Designing a nanobody against bacterial elongation factor Tu

The target is bacterial elongation factor Tu: MLRGTKREEVERGQVLAKPGSITPHTHFTGEVYVLSKEEGGRHTPFFNNYRPQFYFRTTDVTGAIELPKDKEMVMPGDNVTITVKLIAPIAMEEGLRFAIREGGRTVGAGVVSKIIE

The starting nanobody, numbered sequentially along its chain, is: QVQLQESGGGLVMTGGSLRLSCAVSGRTSTLRTYAWFRQAPGKEREFVSGMLTLTDKTYSADSVKDRFTISRDKTKNTVYLQMNSLKPEDTAVYYCAAAKKTLSGKIKEPKQFDYWGQGTQVTVSS

Structure prediction before any mutation:
Amino acid sequence: MLRGTKREEVERGQVLAKPGSITPHTHFTGEVYVLSKEEGGRHTPFFNNYRPQFYFRTTDVTGAIELPKDKEMVMPGDNVTITVKLIAPIAMEEGLRFAIREGGRTVGAGVVSKIIE
Amino acid sequence: QVQLQESGGGLVMTGGSLRLSCAVSGRTSTLRTYAWFRQAPGKEREFVSGMLTLTDKTYSADSVKDRFTISRDKTKNTVYLQMNSLKPEDTAVYYCAAAKKTLSGKIKEPKQFDYWGQGTQVTVSS
Repeated sequence: MLRGTKREEVERGQVLAKPGSITPHTHFTGEVYVLSKEEGGRHTPFFNNYRPQFYFRTTDVTGAIELPKDKEMVMPGDNVTITVKLIAPIAMEEGLRFAIREGGRTVGAGVVSKIIE
Repeated sequence: QVQLQESGGGLVMTGGSLRLSCAVSGRTSTLRTYAWFRQAPGKEREFVSGMLTLTDKTYSADSVKDRFTISRDKTKNTVYLQMNSLKPEDTAVYYCAAAKKTLSGKIKEPKQFDYWGQGTQVTVSS
């Protein structure tokens, strides 16, 4: 079977764009809990421009973390608000939960608090 | 801000079951930890069970871990405590609490919680 019936898929895509629906984004703030070492998280702090994987639903996407200006590092066990720039867009809305991962290992958990772009 | 309202308490026979509910209203999206505490006459408030909203991990005091289960319905903004195999020593006022931070290792400390309900009485009789 050929992929995609051209007309119906195009019309569905256009009609499915609803106010308040989840749309793709690359730039957001997240409120994050960084797992402690005892919880299986990192053994060391991380710094500005840390580039872990962000796990949304079933997909990992690399993103760069920008820390608040007055914060030099984030320790395992910290609660922190971060700004994230993903390398590829992900469908998201405020309140969407995500994991932060290094090589498939969860090192943090968070929620999208504000979408920037 | 945030309001917590417990319900479902009452009188129950030893061996019976109750389900407590905690209706959470206000700015609920900022909450990271929910917990149930209880206080019996003449005793200090003690941790019963708790959960983290970002990881869904749960914690329970050893005395209740096989009998009580914390859960929540995110759609209804309600936290539950299912209490099975009740004993007279479970008699207490049960309080729902919430915190804006993920507490994990400090989840058993009442002073870490930002919001408290008014409490609901559970009485277990022979």

All structures here are computed, and each change in binding reflects a model's prediction of the interface rather than a measurement.

What happens when the binder's CDR2 loop takes two substitutions, L to K at position 54 and T to I at position 55? The variant ranks lower than the start, which serves as the working design. Neither molecule has a reliable placement on the target, so contacts cannot explain the difference.

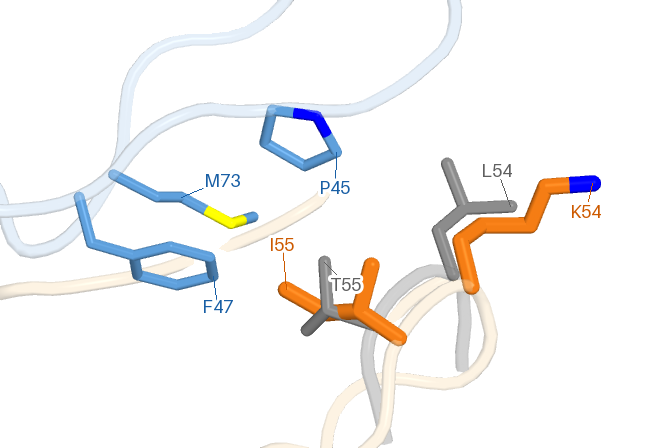
L to K at position 54 and T to I at position 55 near target P45, F47 and M73, with the old binder overlaid on the new pose, old side chains gray, new ones orange and target residues blue. These views use one predicted model apiece and draw its polar contacts as dashes; the discussion ignores those that don't recur across predictions.

How does L to W at position 54 fare alongside K to M at position 101, in CDR3? This step ranks lower too. It adds an aromatic ring and removes a positive charge, but the binding position remains uncertain.

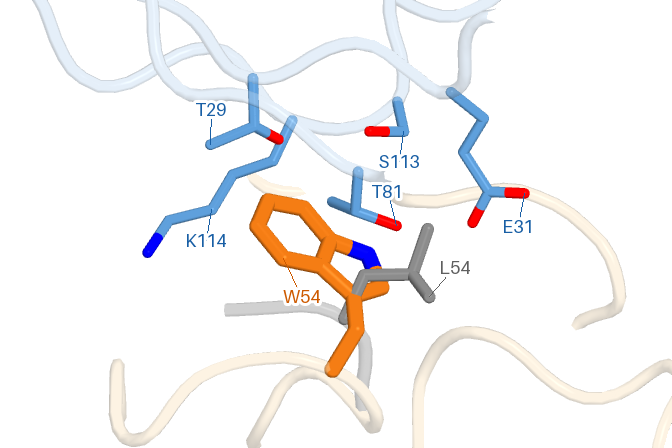
L to W at position 54 near target E31, T81 and K114, with the old binder overlaid on the new pose.

What about D to L at position 56 with T to V at position 102? A weaker binder is expected. Both loops trade a polar side chain for a hydrophobic one, without the model settling on a site.

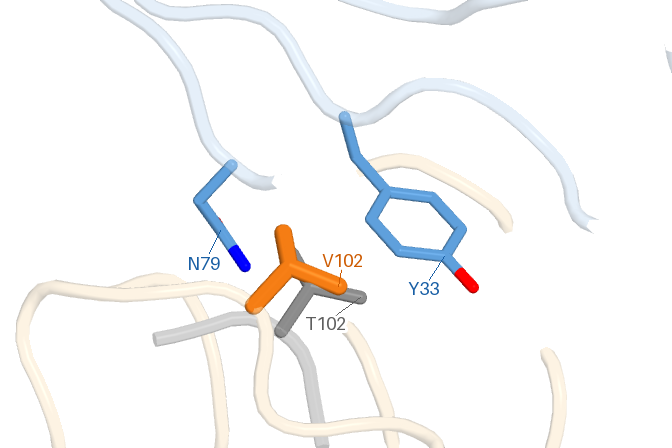
T to V at position 102, with target Y33 and N79.

Suppose the substitutions are D to G at position 56 and S to G at position 104? The pair ranks below the working design. Glycine gives a backbone more freedom, but there are no dependable contacts to show whether that matters here.

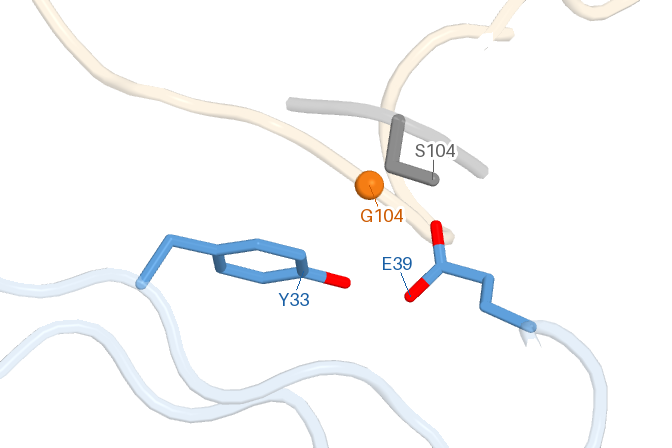
S to G at position 104, with target Y33 and E39.

How does CDR2 respond to T to R at position 53 and L to S at position 54? The prediction is for weaker binding. The loop gains a charge and loses a hydrophobic side chain, and its placement stays unresolved.

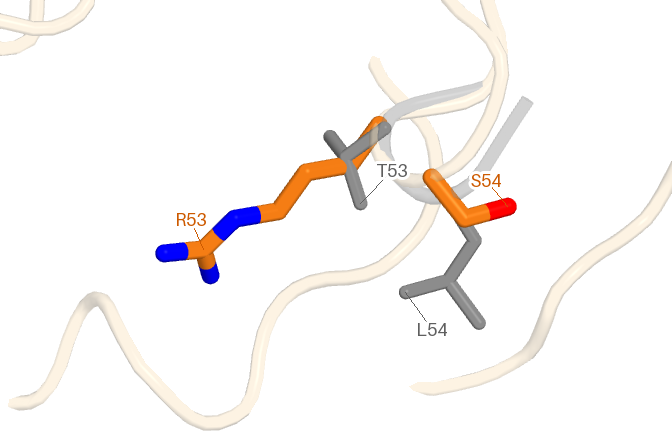
T to R at position 53 and L to S at position 54, with the old binder overlaid on the new pose and no target residue close enough to draw.

What does L to I at position 54 do alone? It ranks lower. Isoleucine is the same size as leucine but branches nearer the backbone, so shape may matter here, though no trustworthy pose confirms it.

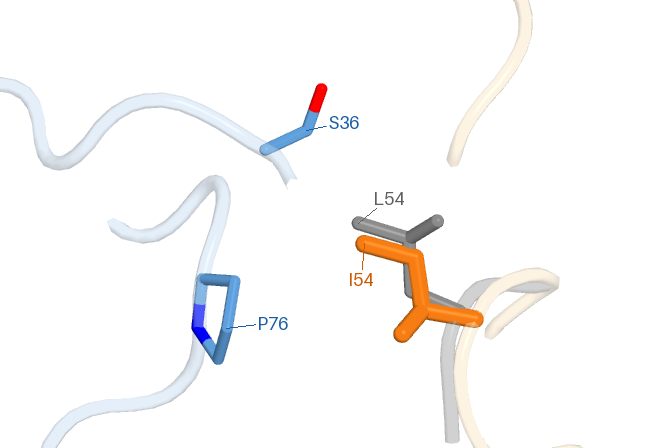
L to I at position 54 near target S36 and P76, with the old binder overlaid on the new pose.

And T to I at position 102 together with S to N at position 104? This variant is also expected to bind more weakly. Both CDR3 side chains grow, but the interface is still too uncertain to offer a reason.

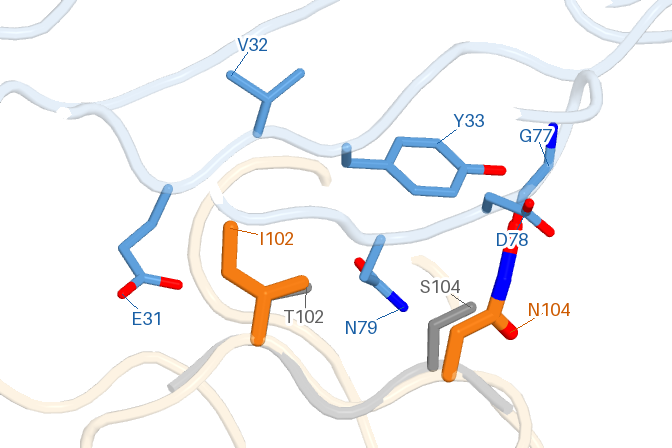
T to I at position 102 and S to N at position 104 near target Y33, D78 and N79, with the old binder overlaid on the new pose.

What comes of T to V at position 55 and T to S at position 102? The variant ranks higher and becomes the working design. A defined pose now appears, with binder V55 resting against target Y33 and L35. Binder S102 also lies against Y33, and its backbone forms a hydrogen bond with target N79. Valine replaces threonine's hydroxyl with a methyl group, which plausibly suits these aromatic and aliphatic neighbors, but this step alone cannot divide the credit.

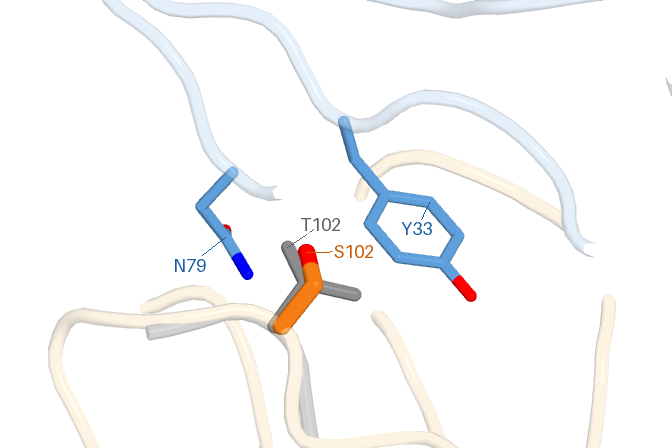
T to S at position 102, with target Y33 and N79.

What if S102 stays while the binder takes V to T at position 55? The design ranks far lower. Valine's contacts with target Y33 and L35 give way to an uncertain pose, so S102 is not enough by itself. Because valine and threonine have nearly the same shape, the likely lesson is that this patch prefers a nonpolar partner. V55 stays.

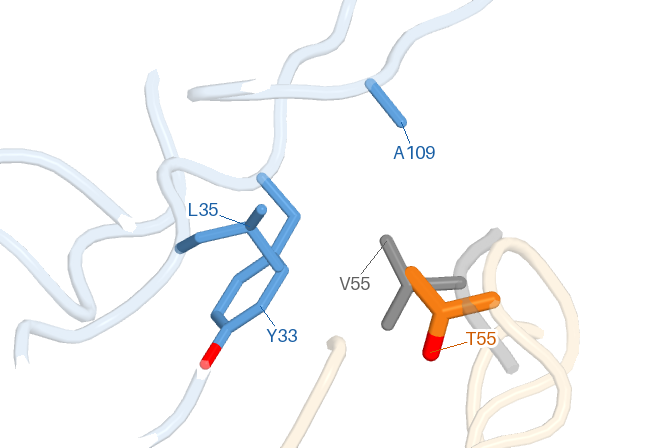
V to T at position 55 near target Y33, L35 and A109, with the variant overlaid on the earlier design's pose.

How does T to Y at position 53 play out in CDR2? A much weaker binder is expected. The backbone of binder T53 forms a hydrogen bond with target R97, whereas the tyrosine variant has no reliable pose. Tyrosine has the same backbone atoms, so its bulky ring may be keeping the loop from approaching that strand.

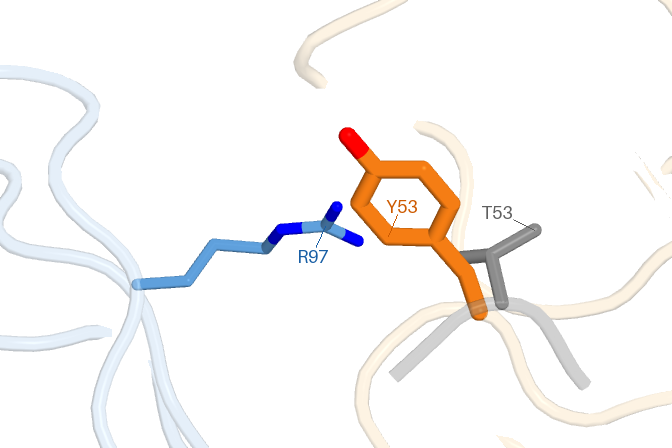
T to Y at position 53, with target R97.

What follows from R to I at position 32, in CDR1? This ranks far higher and is carried forward. Binder R32 forms a salt bridge with target E31, while I32 sits against the nonpolar target V111, and the pose shifts. Binder T30 now meets target E94, T53 adds a hydrogen bond to target R97, and L54 reaches target V32. In exchange, binder L52 leaves target Y33, and binder K57 and Y59 lose hydrogen bonds to target E39. The compact hydrophobic side chain seems to allow a better overall fit, worth more than a salt bridge that must compete with water.

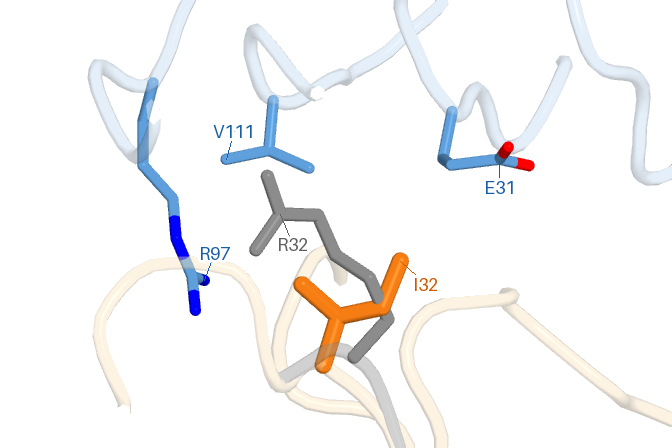
R to I at position 32 near target E31, R97 and V111, with the old binder overlaid on the new pose.

Where do V to I at position 55 and S to G at position 104 lead? The variant ranks about the same, and the working design is unchanged. In the shifted pose, binder V55 touches target Y33, and the longer I55 reaches L35 as well. G104 only grazes target N79, losing serine's hydrogen bond. Elsewhere, binder I32 and K101 meet target E31 and binder L52 meets Y33, while binder K57 loses its hydrogen bond to Y33. Gains and losses may cancel, or each may be small.

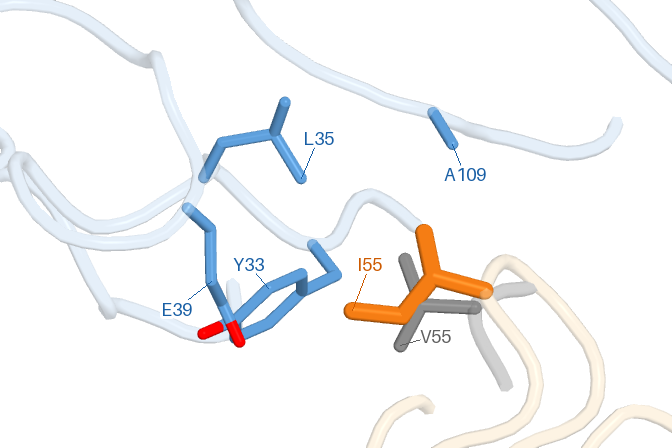
V to I at position 55, with target Y33, L35, E39 and A109.

What is the effect of L to G at position 103, in CDR3? It ranks lower. Either residue only brushes target N79, and the variant even adds contacts, from binder L52 to target Y33 and from binder K101 to target E31. The contacts do not explain the drop, though glycine may loosen the loop.

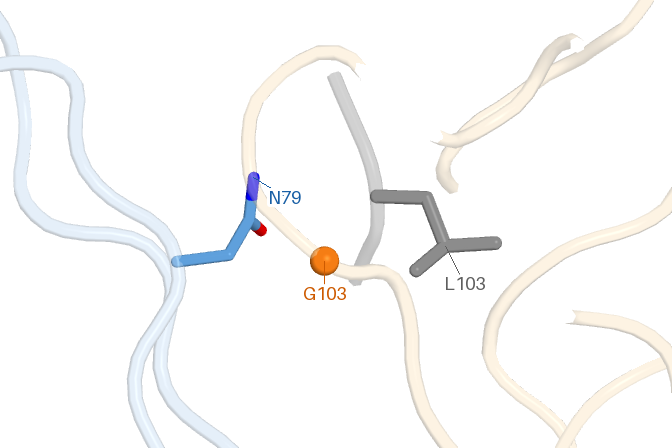
L to G at position 103, with target N79.

How about L to M at position 52 with G to K at position 105? The result is expected to be a much stronger binder, and it becomes the working design. Binder L52 has no lasting contact with the target, whereas M52 lies against target Y33. Methionine's flexible, sulfur-containing chain is well suited to an aromatic ring. Position 105 makes no consistent contact as either glycine or lysine, but it could influence the shape of CDR3, so the gain belongs to the pair.

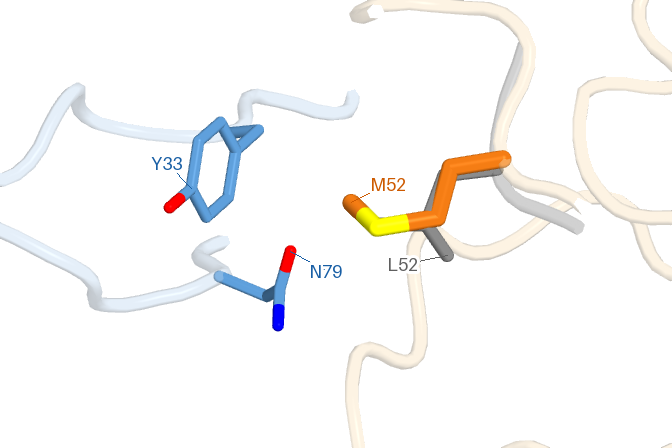
L to M at position 52, with target Y33 and N79.

What do I to L at position 32 and S to L at position 104 bring? Together they rank far lower. Binder L32 keeps the contact with target V111 and also touches E31, while binder L104 leans on target N79 without serine's hydrogen bond. In CDR1, S29 trades its hydrogen bond to the target E94 backbone for contacts with G95 and R97, and T30 leaves E94. Either the rearranged CDR1 or a greasy side chain beside a polar amide could be responsible.

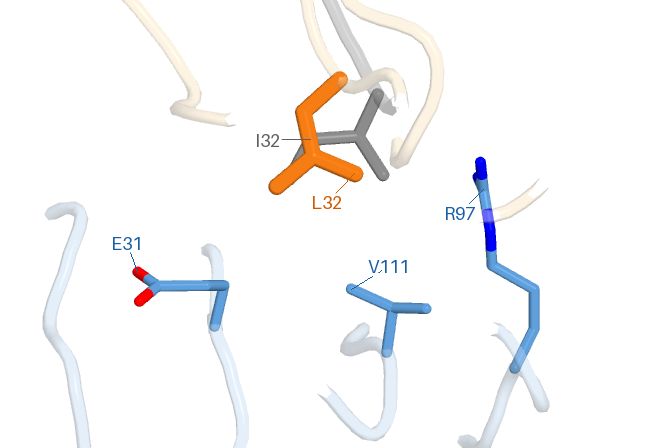
I to L at position 32, with target E31, R97 and V111.

What does I to R at position 32 do in this design? Predicted binding is much weaker, so I32 stays. The salt bridge with target E31 returns in place of the V111 contact, and the pose shifts. Binder Y59 regains its hydrogen bond to target E39 and binder K101 meets target N79, but binder S29 and T30 lose target E94, and T53 loses a hydrogen bond to target R97. Binder K74 also comes near R97, putting positive charges together. This supports the inference that position 32 steers how the whole nanobody sits.

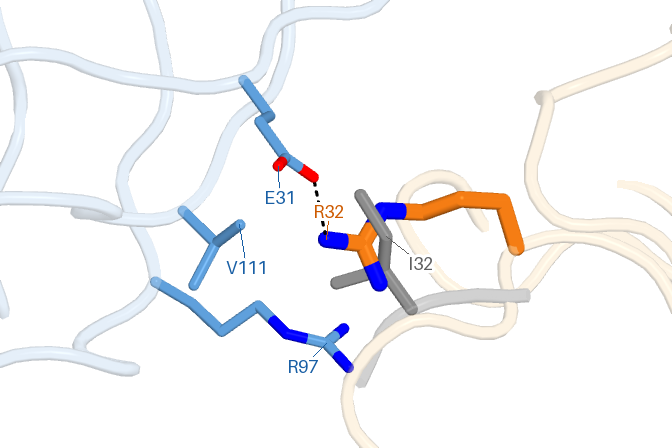
I to R at position 32, with target E31, R97 and V111.

The best design overall carries I32, M52, V55, S102 and K105, ranks far higher than the start, and has a confidently predicted interface: QVQLQESGGGLVMTGGSLRLSCAVSGRTSTLITYAWFRQAPGKEREFVSGMMTLVDKTYSADSVKDRFTISRDKTKNTVYLQMNSLKPEDTAVYYCAAAKKSLSKKIKEPKQFDYWGQGTQVTVSS

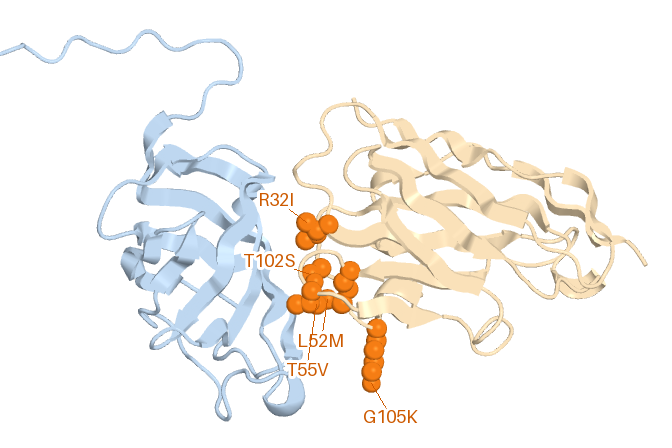
The final complex, with the target pale blue, the binder pale orange and side chains that differ from the start shown as orange spheres.

For this target, the predictions favor nonpolar side chains against the strands at the center of the site. The clearest cases are isoleucine at binder position 32, facing target V111, and valine at position 55, facing target Y33, where isoleucine also appears tolerated. Binder M52 joins in at Y33, though its benefit is seen only together with K105. Binder L54 covers target V32, R97, A109 and G110.

Around that center, the predictions favor mostly small polar residues. Binder T53 forms hydrogen bonds with target R97, binder S102 and S104 with target N79, and binder S29 with the backbone of target E94, with binder T30 alongside. Binder K57 makes a hydrogen bond to target Y33 and a salt bridge with target E39.

The predictions argue against arginine at binder position 32 despite its salt bridge, threonine at 55, a bulky ring at 53, glycine at 103, and leucines at 32 and 104 together. Positive charge near target R97 also deserves caution, although the best design still holds its framework R72 close by.